Design review of a nanobody against a bacterial YCII-related domain-containing protein

Target sequence: MKKFVVMLKDKKAGELTQELLIQHIEHLRKMNDEGKLFICGPFKDNDKAIQIILCESLGEAINLVESDPFVKEGYYATYEVSELLEANEENNWLIDIPQTKDNLT

Starting nanobody sequence: ELQLVESGGGLVQAGGSLTVSCAASGDISSFDNMGWSRQAPGKERELVAEIKSSGSTRYADTVKGRFTISRDNAKNTLYLQMNSLKPEDTAMYYCAARLSSPGLFRKHWGQGTQVTVSG

Folding the sequences together gives this model.
């Protein structure tokens, strides 16, 4: 399982109905029940939100985010999906991966 | 951030022609796909036309031969020329830009411009 960071941006102010909100929550619950949702939430700036999706590919992550009613109905006008290379103690904070070595001066 | 603003919508008679435009606030040359989608009242948004950075185009069957998509990277503008318009073409028309690369996907939508075909 890989982690994909979804950034939702450019919220359409004044277009959130209770029905759309409920549909979005059901989408989140489905992903969570299937073990595909690591964490999500809106930012305090009231314009952006994040979802971290657990799945096998970028294509699967795109399909999941595009099934979100907030995306399907255009409540967020912009979205971005990025694969996260997780850094932690077990992989020595990614010191030896090719990307790190390519970036070193 | 990139913003997309559509214009050129309006009321037109059946059989007429109309061009809609999508102006970008940023550089569109880096986006690998741009396109037009439309949404009629009570219907889902549907793809109308796409153009890749290579110049390759794709059209929905319902508009093939009548609509032409083009982009002008120097002006940061996407166009849709619509000919032989039908009442069924009545919809809100939305511009979109897409970037795909290894490990990254990004999509932007505009706010839309209304096209109404009478008759």
């Amino acid at each position: 399982m890989k982690k994909f960071v979804v950034m939702l941006k450019d919220k359409k102010a004044g277009e959130l109905t209770q029905e759309l909100l409920i549909q979005h929550i059901e989408h989140l619950r489905k992903m969570n029940d299937e073990g595909k949702l690591f964490i999500c939430g809106p930012f305090k700036d009231n314009d952006k939100a994040i979802q971290i999706i657990l799945c096998e590919s970028l294509g699967e992550a795109i399909n999941l985010v595009e099934s979100d009613p907030f995306v399907k109905e255009g409540y967020y006008a912009t979205y971005e999906v990025s694969e996260l290379l997780e850094a932690n103690e077990e992989n020595n904070w990614l010191i030896d991966i090719p990307q790190t070595k390519d970036n070193l001066t | 951030e990139l913003q997309l603003v559509e214009s050129g919508g309006g009321l037109v008679q059946a059989g007429g022609s109309l061009t809609v435009s999508c102006a970008a606030s940023g550089d569109i040359s880096s986006f690998d796909n741009m396109g037009w989608s439309r949404q009629a009242p009570g219907k889902e948004r549907e793809l109308v036309a796409e153009i890749k950075s290579s110049g390759s185009t794709r059209y929905a069957d319902t508009v093939k031969g009548r609509f032409t998509i083009s982009r002008d990277n120097a002006k940061n503008t996407l166009y849709l020329q619509m000919n032989s318009l039908k009442p069924e073409d009545t919809a809100m028309y939305y511009c979109a830009a897409r970037l795909s690369s290894p490990g990254l996907f990004r999509k932007h939508w505009g706010q839309g411009t209304q096209v109404t075909v009478s008759g």

The site lay along a target strand running from A77 to E83, together with I62 on a nearby helix. In the starting design, the nanobody's CDR3 and the framework residue following it paired with that strand through backbone hydrogen bonds: binder G103 with target E83, F105 with V81, K107 with Y79, and W109 with A77. Binder F105 also rested against target I62, Y79 and V81, while binder L104 and R106 met target E80 and binder H108 met target T78. Residues are numbered sequentially along each chain, not by an antibody scheme.

Every structure and every effect on binding described here came from computation, not from experiment. Each mutant was made from the incumbent, meaning the best design up to that point, and was compared with it.

1. Next to the starting design, the F105K mutant was predicted to bind the target far worse. The phenylalanine in CDR3 had lain against target I62, Y79 and V81 while its backbone bonded to V81. With lysine, the complex could not be modelled reliably. A flexible, charged side chain was probably a poor match for this largely hydrophobic patch, and F105 was kept.

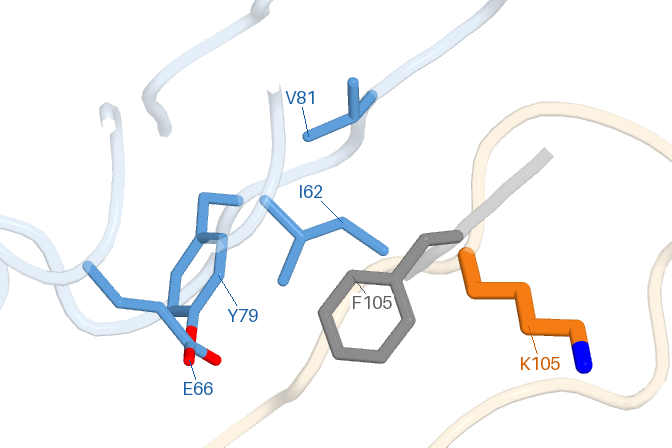
F105K is laid onto the earlier design's pose, with the old side chain in gray, the new one in orange, and target I62, E66, Y79 and V81 in blue. In every panel, a dashed line is a polar contact in that particular model; the text counts only contacts that most of the models share.

2. When K107L was introduced into CDR3, predicted binding declined sharply. The lysine had packed against target Y79 and paired with its backbone, whereas the mutant had no dependable placement on the target. Leucine can make the same backbone bonds, so the loss suggested that the length or charge of lysine mattered. The incumbent stood.

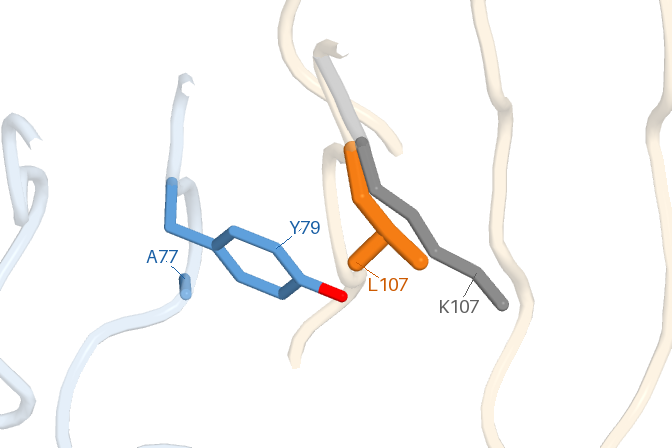
K107L is shown with target A77 and Y79.

3. The predicted affinity conferred by L104F exceeded that of the incumbent. Both side chains lay against target E80 from this CDR3 position, but the broad, flat ring may have covered the strand better than branched leucine. Elsewhere, binder framework residue Q39 gained a hydrogen bond to target E73, which could also have contributed. L104F was carried forward.

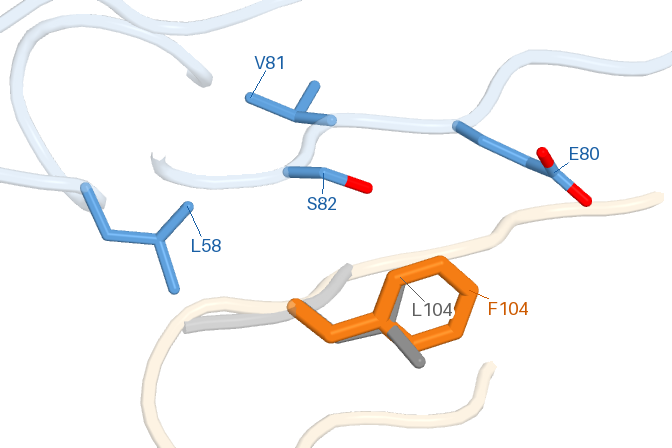
L104F is shown with target L58, E80, V81 and S82.

4. After S101T+F105L, both in CDR3, the binder was expected to hold the target far more loosely than the incumbent did. Position 101 only grazed target L58 with either side chain. L105 kept the backbone bond to target V81 and the contacts with I62 and Y79, but no longer packed against V81. Leucine may have underfilled the patch, although its effect was not separated from that of S101T. Neither was kept.

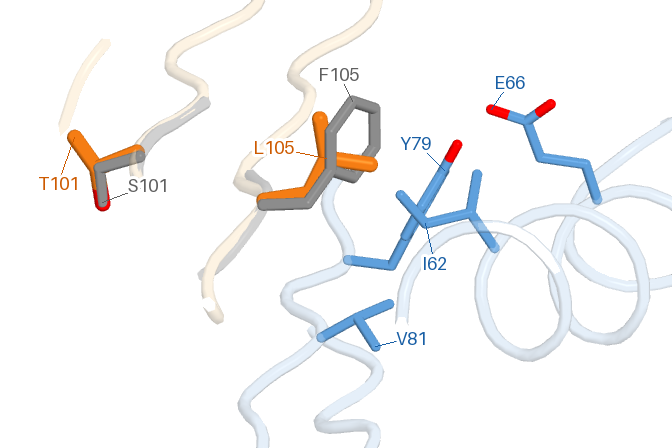
The S101T+F105L mutant is shown with target I62, E66, Y79 and V81.

5. Compared with the incumbent, the M34L mutant was predicted to bind about equally well. This exchange of one hydrophobic side chain for another lay in CDR1, at a position that made no lasting contact with the target before or after. M34 remained.

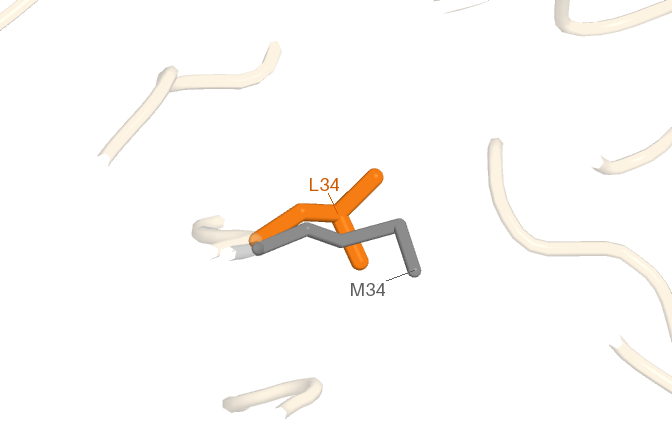
M34L is shown with no target residue near enough to be drawn.

6. When R98E was introduced, computed binding improved. Neither arginine nor glutamate at this CDR3 position touched the target consistently, so the contacts did not explain the gain. One possibility is that reversing the charge changed how the loop was held. The mutant became the incumbent, now carrying R98E+L104F.

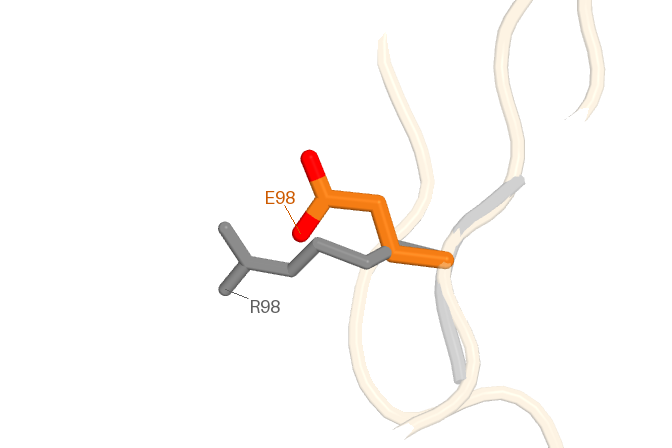
R98E is shown with no target residue within drawing distance.

7. The modelled affinity conferred by S100I roughly equalled that of the incumbent. A small polar residue in CDR3 became a larger hydrophobic one, but neither engaged the target steadily, and the added bulk apparently found nothing useful to cover. S100 was retained.

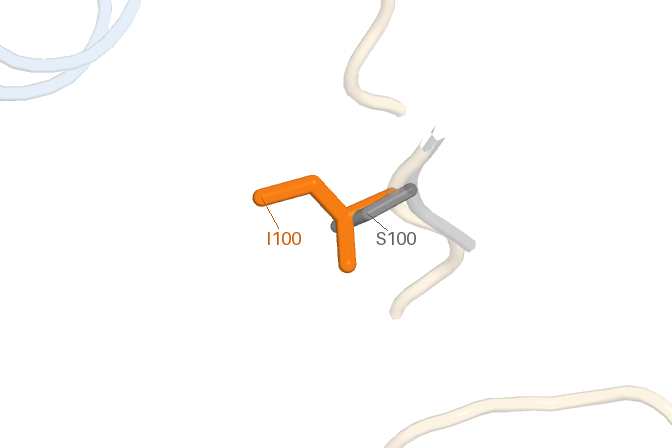
S100I is shown in close-up, with no target residue close enough to appear.

8. After N33T+L99Y, the binder was predicted to hold on about as tightly as the incumbent did. Position 33 in CDR1 and position 99 in CDR3 had no persistent target contact in either form. Binder F104 picked up packing against target S82, but this brought no clear net benefit, and the pair was not adopted.

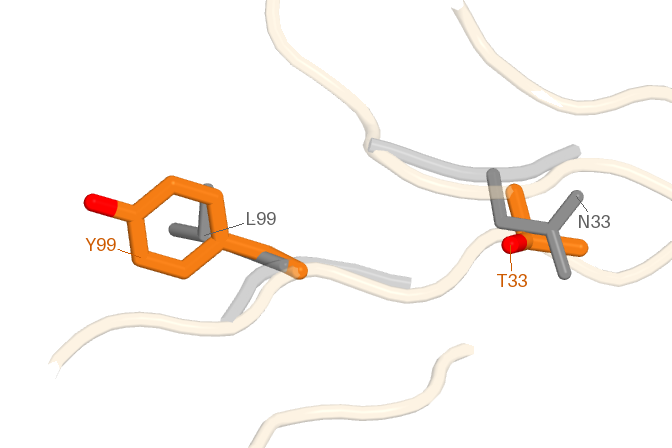
N33T+L99Y is shown with no target residue near enough to be drawn.

9. Next to the incumbent, the K107N mutant was computed to bind far worse. Lysine had contacted target Y79 through both packing and backbone pairing, and with asparagine no trustworthy arrangement of the complex emerged. A shorter polar residue had now fared as poorly as leucine, suggesting that polarity alone could not replace lysine. K107 stayed.

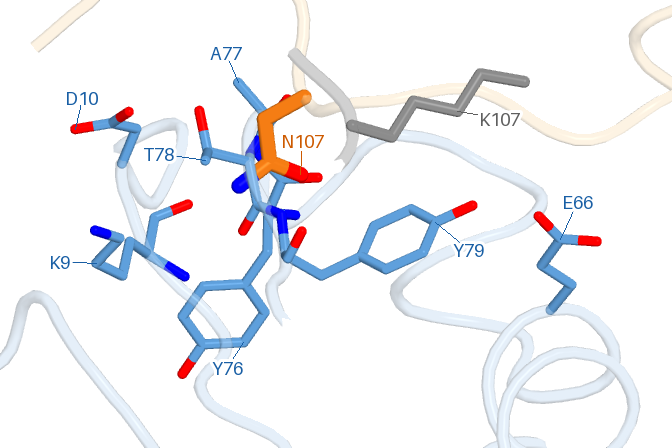
K107N is laid onto the earlier design's pose, with target K9, D10, E66, Y76, A77, T78 and Y79.

10. When F31Y+L99Y was introduced, predicted binding improved. Neither position 31 in CDR1 nor position 99 in CDR3 held a steady target contact, before or after. Binder F104 again gained packing against target S82, as in mutant 8, which hinted at an indirect effect of the shared L99Y. That contact had come without an improvement there, however, and neither tyrosine was tested alone. Both joined R98E+L104F in the new incumbent.

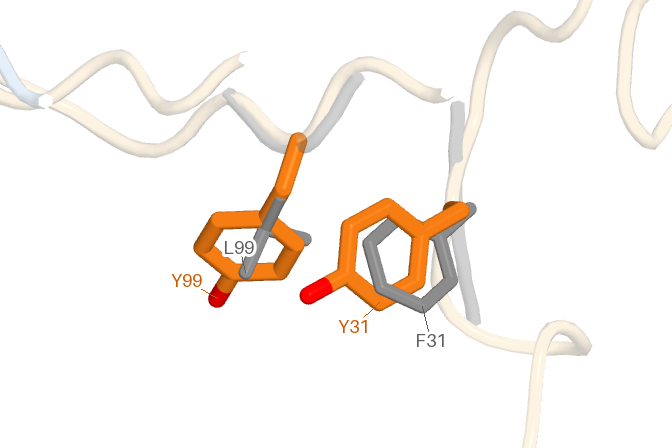
F31Y+L99Y is shown with no target residue within drawing distance.

11. The predicted affinity conferred by R106H+K107F trailed that of the incumbent by a wide margin. Binder R106 had packed against target E80 and formed a salt bridge with it, while K107 had paired with target Y79. The mutant could not be placed with confidence. Losing neighbouring positive charges from CDR3 probably suited this acidic site poorly, though the cost could not be divided between the substitutions. Both were dropped.

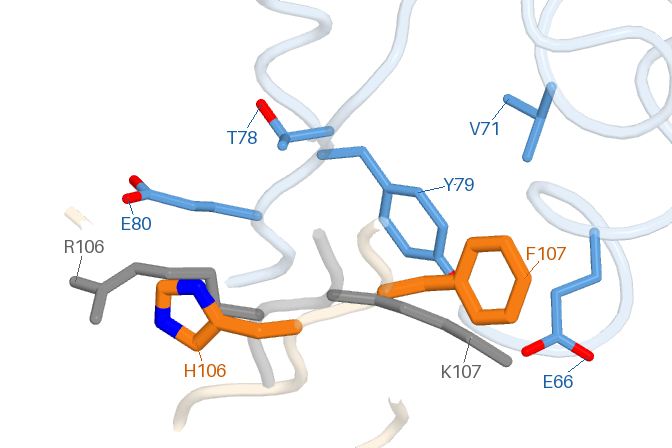
R106H+K107F is shown with target E66, V71, T78, Y79 and E80.

12. After F104S+F105Y, the modelled binder held the target more loosely than the incumbent did. S104 stayed against target S82 and formed hydrogen bonds to it and to the backbone of V81, but gave up the packing against E80. Y105 preserved the incumbent's contacts with target I62 and Y79 and its backbone bond to V81. The new polar bonds may not have repaid the loss of the ring at 104, or the hydroxyl at 105 may have been unwelcome in a hydrophobic patch. Both phenylalanines were kept.

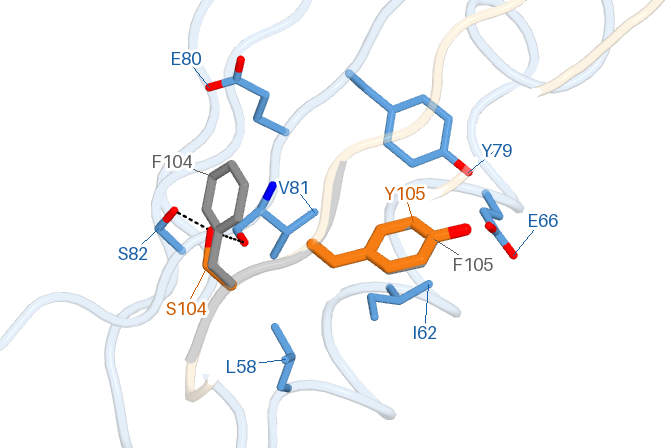
F104S+F105Y is shown with target L58, I62, E66, Y79, E80, V81 and S82.

13. Set beside the incumbent, the G103R mutant was predicted to bind worse. The CDR3 glycine had made a backbone hydrogen bond with target E83. Arginine lost it and only brushed target L58, V81, S82 and E83, forming no salt bridge despite the nearby glutamate. The pairing may have depended on glycine's small size or backbone freedom, and G103 remained.

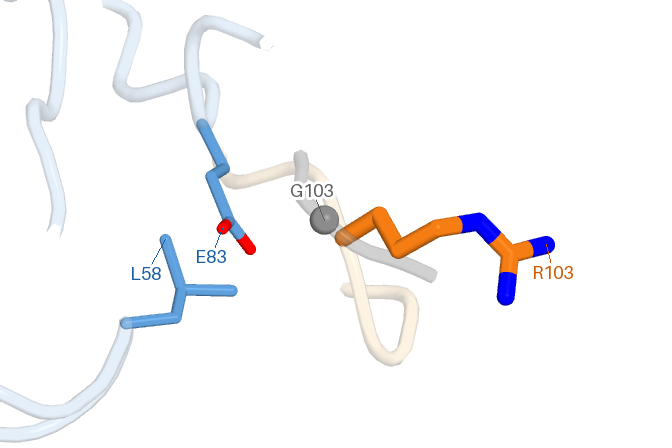
G103R is shown with target L58 and E83.

14. When R106Y was introduced, computed binding declined. Tyrosine packed against target T78 as well as E80, but could not reproduce arginine's salt bridge to E80. The framework contacts also shifted: binder E1 lost the salt bridge it had made with target K9 in the incumbent, binder E44 came near the like charge of target E73, and binder R45 gained a hydrogen bond to the backbone of E73. The added contacts apparently did not offset the poorer charge pairing, so R106 stayed.

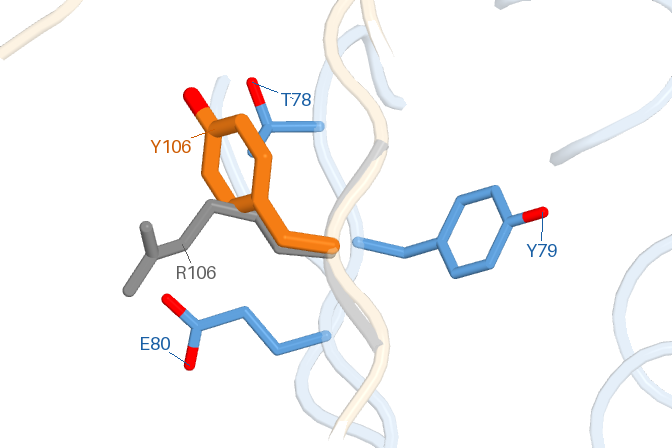
R106Y is shown with target T78, Y79 and E80.

15. The expected affinity conferred by F104L+R106H fell far below that of the incumbent. Returning to leucine at 104 preserved packing against target E80 but not S82. Histidine at 106, shorter than arginine and mostly neutral, lost the salt bridge and made only glancing contact with target K9, T78, Y79 and E80. Both substitutions plausibly contributed, given mutants 3 and 14, and neither was retained.

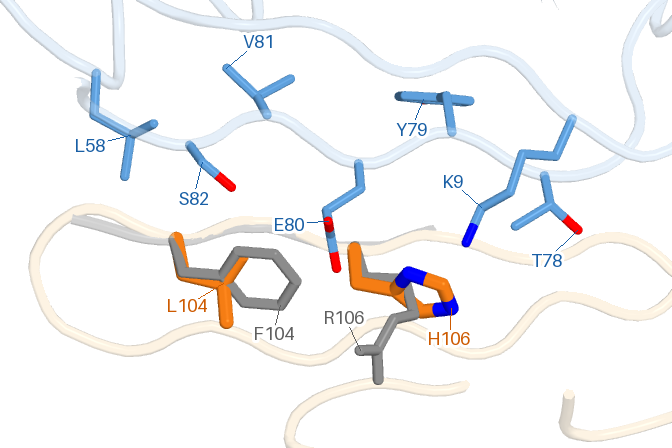
F104L+R106H is shown with target K9, L58, T78, Y79, E80, V81 and S82.

16. After F105K+R106Y, the binder was predicted to hold on far more loosely than the incumbent did. The pair removed the ring that had covered target I62 and Y79 and the charge that had paired with target E80, and no reliable bound structure resulted. Each substitution had already been unfavorable alone, and moving the positive charge one position along the loop offered no rescue. The incumbent stood.

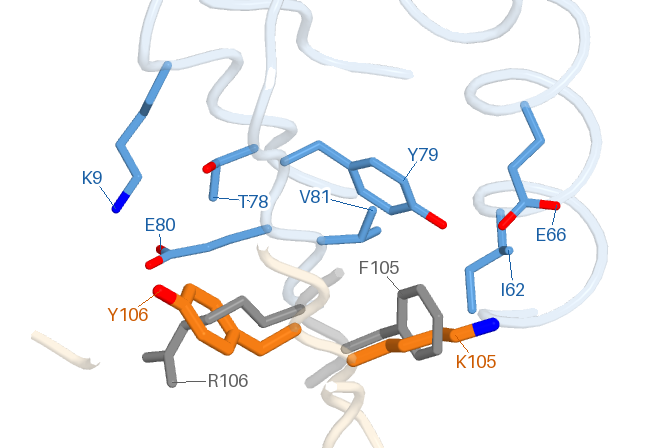
F105K+R106Y is shown with target K9, I62, E66, T78, Y79, E80 and V81.

17. Next to the incumbent, the G103L mutant was modelled as binding worse. Like arginine, leucine lost the backbone bond to target E83 and merely skimmed L58, V81, S82 and E83. Binder F104 lost its packing against target S82, while binder F105 gained packing against V81 and binder R45 bonded to the backbone of target E73. The similar cost of a charged and a hydrophobic residue pointed to bulk or backbone geometry as the cause. Glycine was kept.

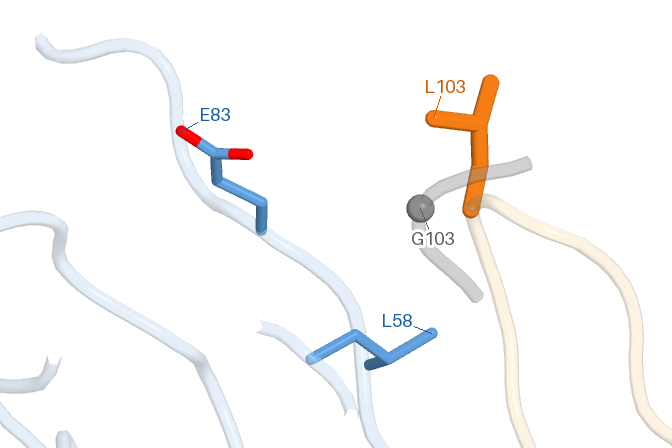
G103L is shown with target L58 and E83.

18. When K107N was introduced into the incumbent that now included F31Y+L99Y, predicted binding declined steeply. As in mutant 9, replacing the lysine that lay against target Y79 left the binding geometry uncertain. The added tyrosines evidently had not made K107 dispensable, and it was retained.

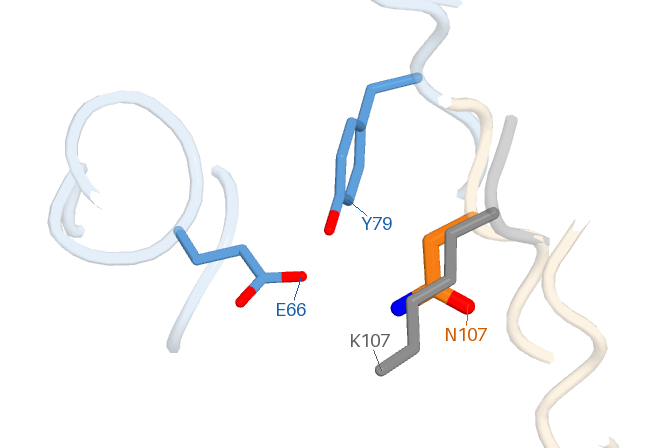
K107N is laid onto the earlier design's pose, with target E66 and Y79.

19. The computed affinity conferred by R106V+K107N trailed far behind that of the incumbent. V106 still packed against target E80 but had no charge for a salt bridge, and binder E1 lost its salt bridge to target K9. N107 kept both the backbone bond and the packing with target Y79, so those contacts did not reveal why lysine was preferred. Strand pairing at Y79 seemed insufficient without the basic side chains. The incumbent was unchanged.

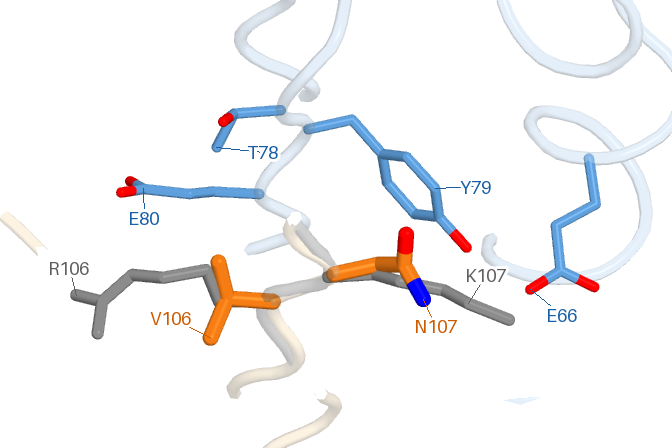
R106V+K107N is shown with target E66, T78, Y79 and E80.

The best design overall was mutant 10, which carried F31Y+R98E+L99Y+L104F. It was predicted to bind far better than the starting design, and its interface was modelled with confidence.

Final nanobody sequence: ELQLVESGGGLVQAGGSLTVSCAASGDISSYDNMGWSRQAPGKERELVAEIKSSGSTRYADTVKGRFTISRDNAKNTLYLQMNSLKPEDTAMYYCAAEYSSPGFFRKHWGQGTQVTVSG

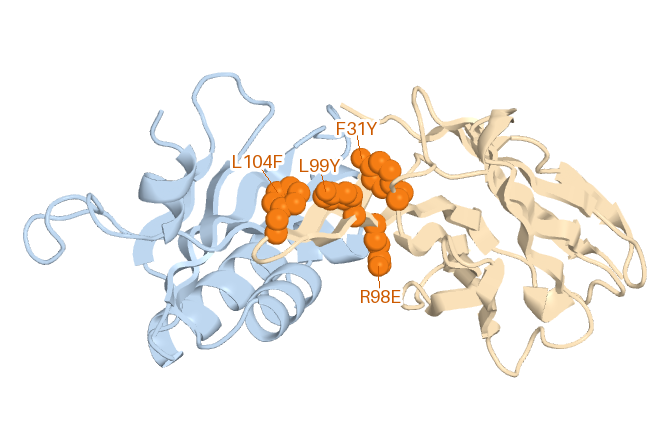
The whole final complex is shown with the target in pale blue, the binder in pale orange, and the side chains that differ from the start as orange spheres.

The predictions favored a binder that paired its backbone along the target's A77 to E83 strand through G103, F105, K107 and W109. In the final model, binder H108 also packed against target T78, and the framework added salt bridges from E1 to target K9 and from E44 to target K72, along with a hydrogen bond from Q39 to target E73. H108 and the framework residues were never varied, so their importance remained untested, and E1 also sat near the like charges of target D10 and E80. Away from direct contact, R98E and the F31Y+L99Y pair were favored for unresolved reasons, while M34L, S100I and N33T+L99Y made little difference.

Along the strand, the predictions favored glycine at binder position 103 to preserve the backbone bond to target E83, phenylalanine at 104 to cover target E80 and S82, and phenylalanine at 105 against target I62 and Y79. They also favored long, basic side chains immediately after these, with arginine at 106 for the salt bridge to target E80 and lysine at 107 beside target Y79. The clearest things to avoid were bulk at 103, lysine at 105, and loss of the positive charge at 106 or 107. Leucine was the weaker choice at 104, while serine there and leucine or tyrosine at 105 were disfavored with less certainty, having been tested only alongside another substitution.